# A minibinder for a bacterial N-acetyltransferase

Target N-acetyltransferase: MSVDVEKILRTVDTPLPSFPPKVITLAGGEPMVVRQIDRDEIPDLLPHVEALIHHERDFYDVVSARVYSELLAHYRNRYQDQYVLVAQIDGHLSAIVNGRWVNPDQGMSLHTLGLRRGLRVGAHAFASKMEYHFDFLKQKEVLIVAESPIGFRRWMIEYKLEKRFQIPHELGGCPSWSLTKELFDAARGSLIVGSRPVPADLLKKAEAGILEPTDPPKPPADFLAATRSQYDSTGKSRIAEKR

Starting binder: SLSEEILDLLETDDIARRIVKIMKRRARRSDDPEAVARFFARQFLLAFIDSDDEDEISPAADILAEYILNN

Backbone model:
């Protein structure tokens, strides 16, 4: 069944509740803050996404190309129902996750981009956006697509996702998978972790700024030189150029 | 025209050009290349092109999707 791209990418004004920040204690003991960011913070994310566009390993280039476009459209206020959450360890960007509300009953998960290896950062970031969909947006189902054969498929197994061929996902090219409220509730006790409120000092540090990732996947050296020149010559990425 | 803006963007913006190249590869390797190309073309225009006119955006997205599919 073909996807109606215009209906999926177009949405009407939908006031979304905020995601309350939470803190997750990682396996090494370090606290990770997960919070929703404002649109004006998107420019702080884009250079780190762009760096991965040249990195073919584990489909980072494909995921990063999509995330770059999704974030830029969000910054330019072209999506009315997108949310963006970030995970920060000691202020350092560790994951970016995004999705869309779509309608009262069904949300869409777009991407989970890990920027810190290990410690289940990607899994915790994914769990946080599922919590947002079910506990704060009060939806009944989230549609999920797997473009990467590694981490994303592992969440599908952990949550026991079901295929939903009849409902298109806006990313296309892959089967849609469904996380229902029933499956989410079954997973809650083991997979939905963290606590609220975030201690004030941790939240203040996270909100003070998004620091560069500490151990990101590395692009080729020649890309880093070329990218630095492009940013230096224009001052900011393309998002600063209004047309 | 919007088609001219897309071509100009692909000639002048290294990141936009790289993203389109990656999506050509993704579509070519997909079981459903048309779905990949059509979804991405719409998203790309919303991200990179300033038009607010849905009547301009939809035809331009079809052109970009054909560009992605035909190379």
């Amino acid at each position: 069944m073909s996807v109606d791209v215009e209906k999926i990418l177009r949405t009407v004004d939908t006031p979304l509740p905020s995601f309350p920040p939470k803190v997750i204690t990682l396996a090494g003991g370090e606290p990770m803050v997960v919070r929703q960011i404002d649109r004006d913070e998107i420019p702080d994310l884009l250079p780190h996404v762009e760096a991965l566009i040249h990195h073919e390993r584990d489909f980072y280039d494909v995921v990063s190309a999509r995330v770059y476009s999704e974030l830029l459209a969000h910054y330019r206020n072209r999506y009315q129902d997108q949310y963006v959450l970030v995970a920060q360890i000691d202020g350092h960007l560790s994951a970016i996750v995004n999705g869309r509300w779509v309608n009262p009953d069904q949300g869409m998960s777009l991407h989970t981009l890990g920027l810190r290896r290990g410690l289940r950062v990607g899994a915790h970031a994914f769990a946080s956006k599922m919590e947002y969909h079910f506990d704060f947006l009060k939806q009944k189902e989230v549609l999920i697509v797997a473009e990467s054969p590694i981490g994303f498929r592992r969440w599908m197994i952990e949550y026991k996702l079901e295929k939903r061929f009849q409902i298109p996902h806006e990313l296309g090219g892959c089967p849609s998978w469904s996380l229902t409220k029933e499956l989410f509730d079954a997973a809650r006790g083991s997979l939905i972790v963290g606590s609220r409120p975030v201690p004030a000092d941790l939240l203040k540090k996270a909100e003070a700024g998004i620091l560069e990732p500490t151990d990101p996947p590395k692009p080729p050296a020649d890309f880093l030189a070329a990218t630095r020149s492009q940013y230096d010559s224009t001052g900011k990425s393309r998002i600063a150029e209004k047309r | 025209s919007l088609s001219e803006e897309i071509l100009d963007l692909l000639e002048t913006d290294d990141i936009a050009r790289r993203i389109v190249k990656i999506m050509k590869r993704r579509a070519r390797r997909s079981d459903d290349p048309e779905a990949v190309a059509r979804f991405f073309a719409r998203q790309f225009l919303l991200a990179f092109i300033d038009s607010d006119d849905e009547d301009e955006i939809s035809p331009a997205a079809d052109i970009l999707a054909e560009y992605i599919l035909n190379n």

Every structure and every effect on binding here is a computed prediction, not a measurement.

## The binder's second and third helices

Is a mutant with Leu9 to Trp, Arg18 to Leu, Arg26 to Lys and Phe48 to Leu predicted to bind less well than the starting design? Leu9 has no steady contact, while Arg18 meets the target's Ile53 and His54, Arg26 forms a salt bridge with its Glu147, and Phe48 rests on its Tyr68 and Leu72.

Yes, far less well. No reliable pose emerges, so the loss cannot be traced to one replacement.

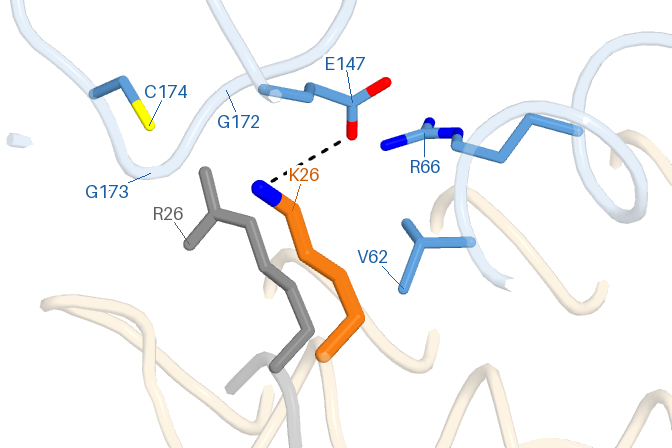
Arg26 to Lys near the target's Val62, Arg66 and Glu147, with the old side chain gray, the new one orange and target residues blue. In every panel, a dashed line is a polar contact in that particular model; the discussion ignores those that don't recur across predictions.

Does Arg26 to Lys improve the fit when joined by Thr12 to Glu, Phe39 to Val and Ala47 to Tyr? Thr12 has no steady partner, Phe39 covers the target's Val3 and Glu170 to Gly172, and Ala47 nestles against its Ser69, Leu72 and Ala73.

No, predicted binding worsens greatly, again with no dependable pose. Tyrosine may overfill the alanine's niche, although both this mutant and the last also lack Arg26.

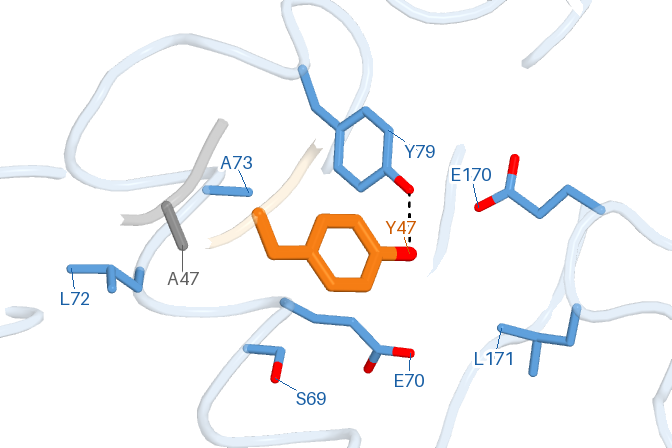
Ala47 to Tyr beside the target's Ser69, Leu72 and Ala73.

Would Ala35 to Ser be expected to raise or lower binding? This alanine on helix 3 only grazes the target's Gly172 and Gly173.

Raise it, most likely, and this mutant becomes the running best. Serine hydrogen-bonds to the backbone of the target's Gly173, and the binder's Arg38 gains a salt bridge to the target's Glu6, though some other contacts fade. Glycine leaves its backbone accessible, which probably suits a small hydroxyl.

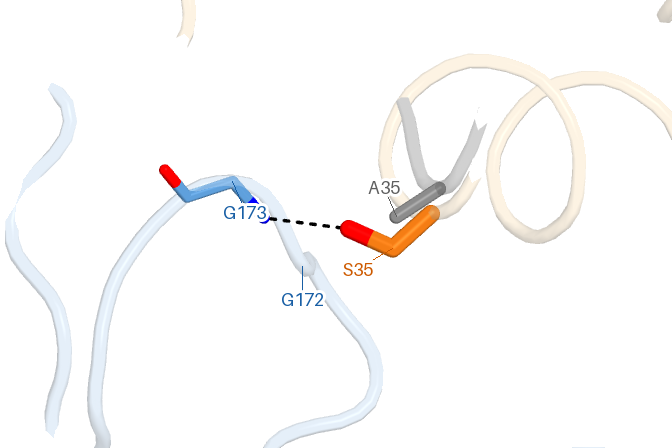
Ala35 to Ser beside the target's Gly172 and Gly173.

## Helix 2 and the loop after helix 3

Could Asp13 to Ser, Ile22 to Arg, Arg25 to His and Ile57 to Val tighten the hold? Ile22 sits among the target's Ile53, Asp61, Val62 and Ala65, and Arg25 pairs with that same Asp61. Asp13 now has no steady contact, and Ile57 brushes the target's Arg78.

No, the modelled hold is far looser. Arg22 takes over the salt bridge but leaves Ile53 and Val62, and the other new residues engage nothing consistently. Putting a charge into a largely hydrophobic patch is a plausible cause.

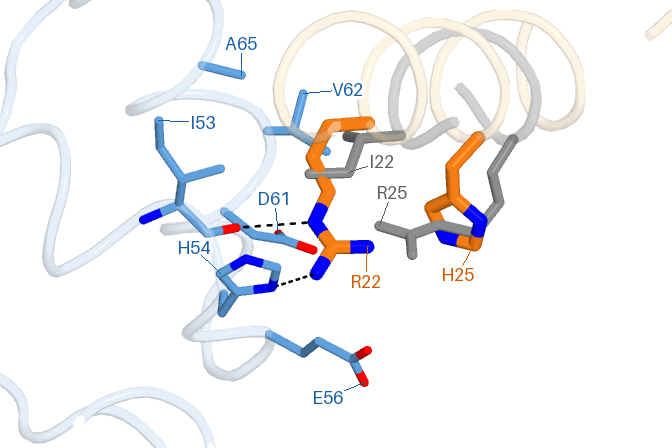
Ile22 to Arg and Arg25 to His near the target's Ile53, Asp61, Val62 and Ala65.

What's the verdict on Arg17 to Lys, Met23 to Phe, Arg26 to Ser and Ala61 to Ser? Met23 leans on the target's Arg66 and Arg26 on its Val62 and Glu147, while the other two have no lasting contact.

Unfavourable, with weaker predicted binding. Phe23 adds the target's Ala65, but Ser26 loses the salt bridge, the pose shifts, and hydrogen bonds to the target's Gly173 disappear. The added bulk or the missing charge could be responsible.

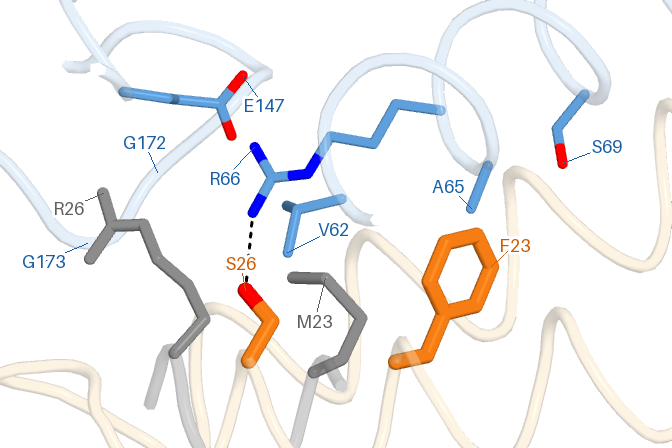
Arg26 to Ser and Met23 to Phe near the target's Val62, Ala65, Arg66 and Glu147.

Would swapping the running best for a mutant with Arg25 to Leu, Arg38 to Val, Ile49 to Trp and Ser51 to Ala improve our hit? The arginines pair with the target's Asp61 and Glu6, respectively. In the loop, Ile49 makes backbone hydrogen bonds with the target's Arg76 and Arg78, and Ser51 with Arg78.

No, it is a predicted setback. Val38 finds the target's Val5, but the salt bridges vanish, Trp49 lets go of Arg76, and Ala51 merely skims Arg78. These polar losses may add up.

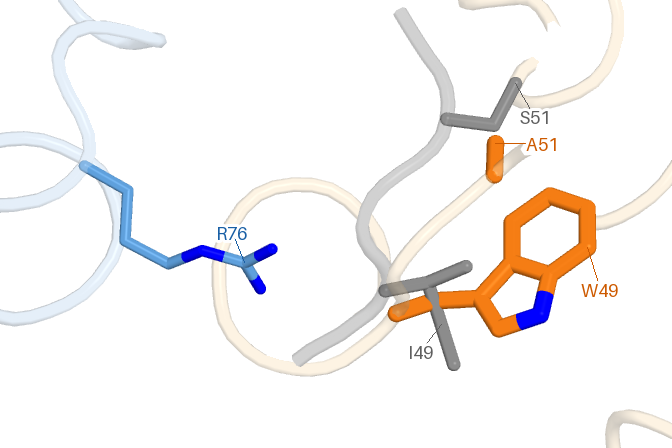
Ile49 to Trp and Ser51 to Ala near the target's Arg76, with the old binder laid onto the new pose.

## Around the target's glycine loop

Is a mutant with Arg25 to Gln and Ser35 to Gln expected to bind less well than the running best? The old residues hold the target's Asp61 and Gly173, respectively.

No, about as well, and it is not carried forward. Gln35 keeps the hydrogen bond to Gly173 and lies against the target's Gly172, while Gln25 gives up the salt bridge. That bridge seems dispensable, unless the two replacements offset each other.

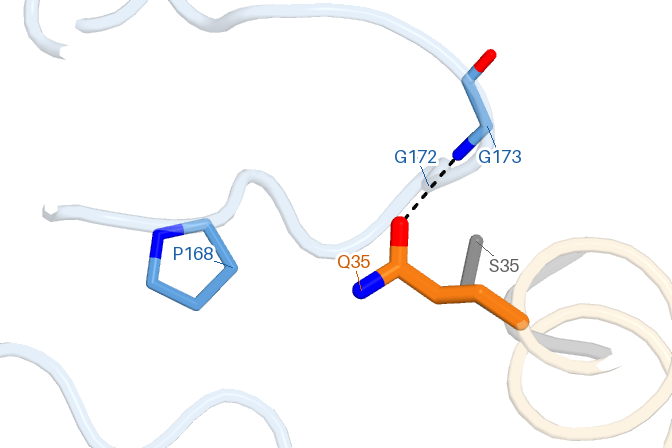
Ser35 to Gln beside the target's Gly172 and Gly173.

Does Phe39 to Ile improve complementarity? In the running best, the ring lies against the target's Val5, Glu170 and Gly172.

No, computed binding worsens. Isoleucine trades Gly172 for the target's Leu171, and the binder's Ser35 loses its bond to Gly173. A flat ring probably seats this loop better than a branched side chain, which also fits the earlier Val39 mutant.

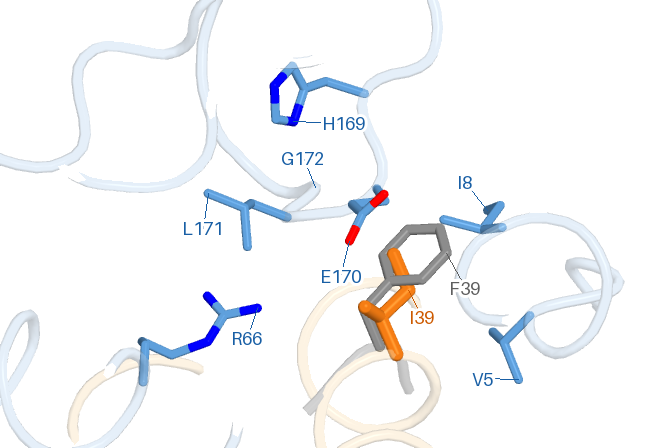
Phe39 to Ile among the target's Val5, Glu170, Leu171 and Gly172.

Would Asp14 to Glu with Arg26 to Glu be expected to raise or lower binding? Asp14 has no steady partner, while Arg26 touches the target's Val62 and pairs with its Glu147.

Lower it, most likely. Glu14 just reaches the target's Gln230, and Glu26 keeps Val62 but loses the salt bridge, as does the binder's Arg38. An acid near Glu147 presumably replaces attraction with repulsion.

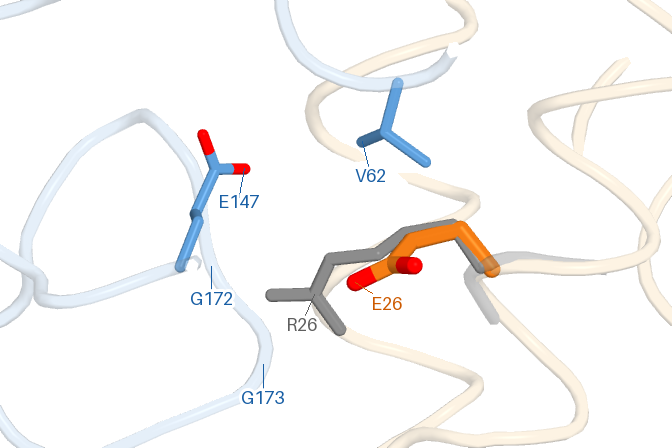
Arg26 to Glu near the target's Val62 and Glu147.

## Helix 2 beside the target's Ile53

Could Arg18 to Lys with Met23 to Lys give a tighter hold? Arg18 rests on the target's Ile53 and His54 and now pairs with its Glu56, while Met23 lies against its Arg66.

No, the predicted hold is much looser, with no trustworthy pose. Lys23 would bring a positive charge up to Arg66, a possible explanation, though the effect of Lys18 cannot be separated from it.

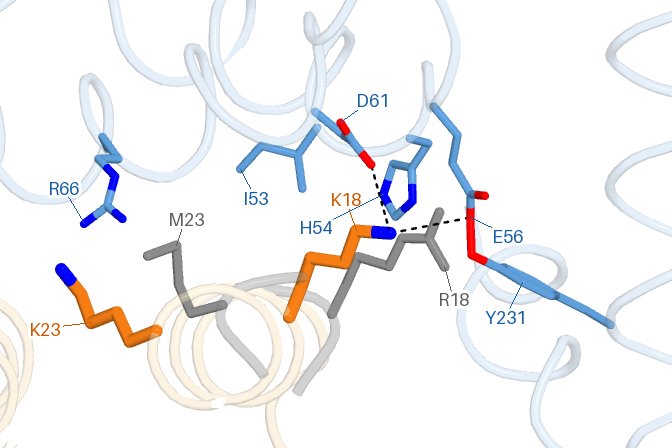
Arg18 to Lys and Met23 to Lys near the target's Ile53, His54, Glu56 and Arg66.

What's the verdict on Arg18 to Tyr with Glu54 to Gln? Arg18 has the same partners as before, and the binder's Glu54, on helix 4, lightly touches the target's Leu9.

Unfavourable: modelled binding weakens. Gln54 settles onto Leu9, and Tyr18 keeps the target's Ile53 and hydrogen-bonds to its His54. The lost salt bridge to Glu56 may matter, but charge cannot be the whole account, since the Lys18 mutant also falls behind.

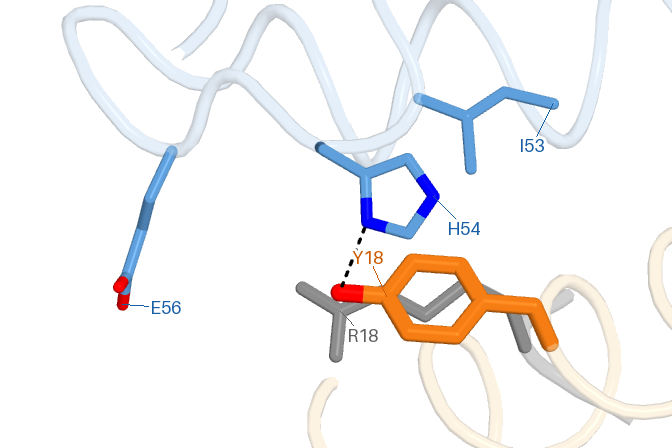
Arg18 to Tyr beside the target's Ile53, His54 and Glu56.

Would swapping the running best for an Ile15 to Val mutant improve our hit? Ile15 sits against the target's Glu50 and Tyr68.

No, it is a lateral change in predicted binding, so isoleucine stays. Valine reaches the same residues, suggesting that the extra carbon contributes little.

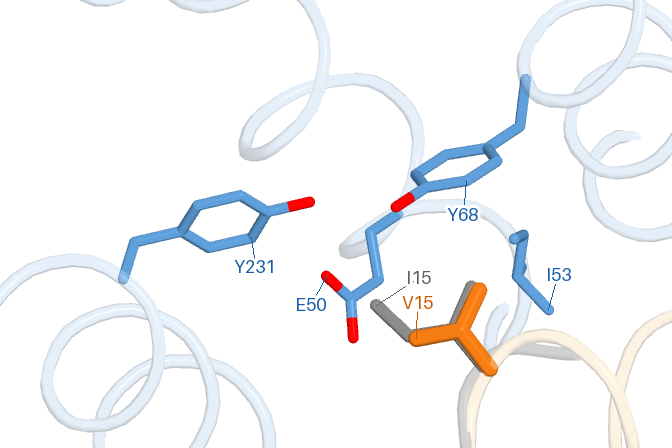
Ile15 to Val beside the target's Glu50 and Tyr68.

## The middle and rim of the interface

Is a mutant with Asp14 to Pro and Gln43 to Leu predicted to bind less well than the running best? Asp14 has no regular contact, whereas Gln43 lies against the target's Ser69, Glu70 and Tyr79, hydrogen-bonding to the Ser69 backbone and to Tyr79.

No, it binds better in the model, and both replacements are carried forward. Leu43 keeps those neighbours without the hydrogen bonds and adds the target's Leu9, while the binder's Phe39 gains the target's Ile8 and Leu9. Hydrophobic packing may outweigh the lost polar contacts, which include the salt bridge from the binder's Arg38. Pro14 has no steady partner but could stabilise the start of helix 2, so neither replacement earns sole credit.

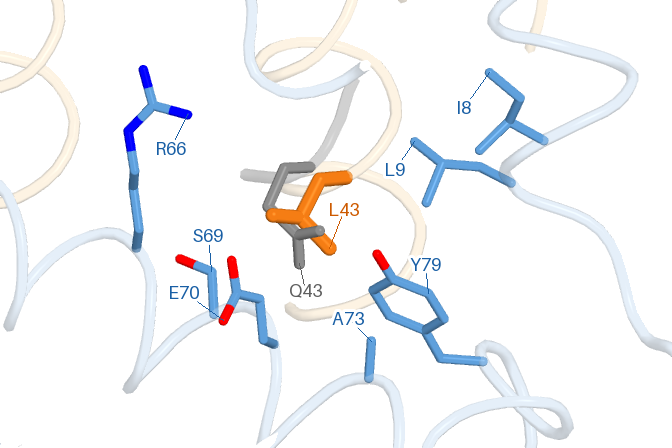
Gln43 to Leu among the target's Leu9, Ser69, Glu70 and Tyr79.

Does Arg26 to Asn improve complementarity? The arginine touches the target's Val62 and pairs with its Glu147, but also sits close to its like-charged Arg66.

No, predicted binding worsens. Asparagine retains only Val62, so the salt bridge appears to be worth more than relief from the repulsion. The mutants with serine, glutamate or even lysine here also fare worse, though each carries other replacements.

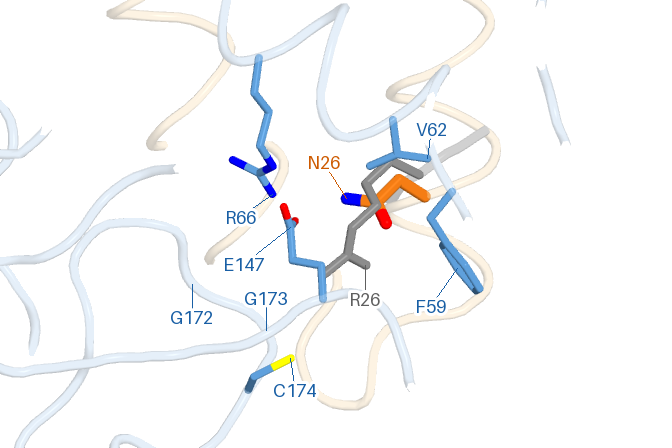
Arg26 to Asn near the target's Val62, Arg66 and Glu147.

Would Arg17 to Lys, Lys21 to Gln, Ile49 to Leu and Ala60 to Gly be expected to raise or lower binding? Of these, only Ile49 steadily engages the target, through backbone hydrogen bonds with Arg76 and Arg78.

Raise it, most likely, and all four are kept. Leu49 preserves those bonds, and the other three still make no lasting contact. Elsewhere, the binder's Arg25 gains the target's Glu56 and Phe39 regains its Gly172, while a few contacts lapse, including Leu43 with the target's Leu9. These small shifts do not clearly explain the gain.

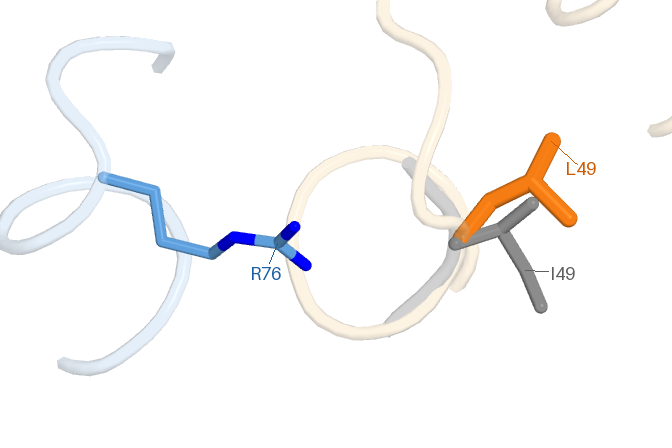
Ile49 to Leu near the target's Arg76.

## What the target asks of a binder

That last mutant is the overall best, predicted to bind far better than the start, with a confidently modelled interface. It carries Pro14, Lys17, Gln21, Ser35, Leu43, Leu49 and Gly60.

Final binder: SLSEEILDLLETDPIAKRIVQIMKRRARRSDDPESVARFFARLFLLAFLDSDDEDEISPGADILAEYILNN

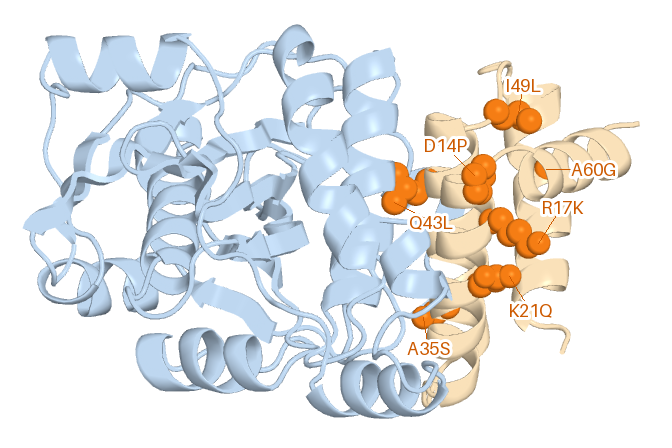
The final complex, with the target pale blue, the binder pale orange and side chains that differ from the start as orange spheres.

On helix 2, the predictions favour hydrophobic side chains at 15, 19 and 22 against the target's Ile53, Val62, Ala65 and Tyr68, with valine tolerated at 15. They favour Arg26 facing the target's Glu147 and, less certainly, Arg18 and Met23. Arg25 looks more negotiable.

On helix 3, they favour a hydrogen-bonding side chain at 35 for the target's Gly173 backbone and phenylalanine at 39. Leu43, Ala47 and Phe48 cover the target's surface from Tyr68 to Ala73, though none is tested alone, and the following loop supplies hydrogen bonds and an acidic Asp50 for the target's Arg76 and Arg78.

The predictions argue most directly against isoleucine at 39 and asparagine at 26. Combined mutants also suggest avoiding positive charge at 22 or 23, an acid at 26, and bulky rings at 47 or 49.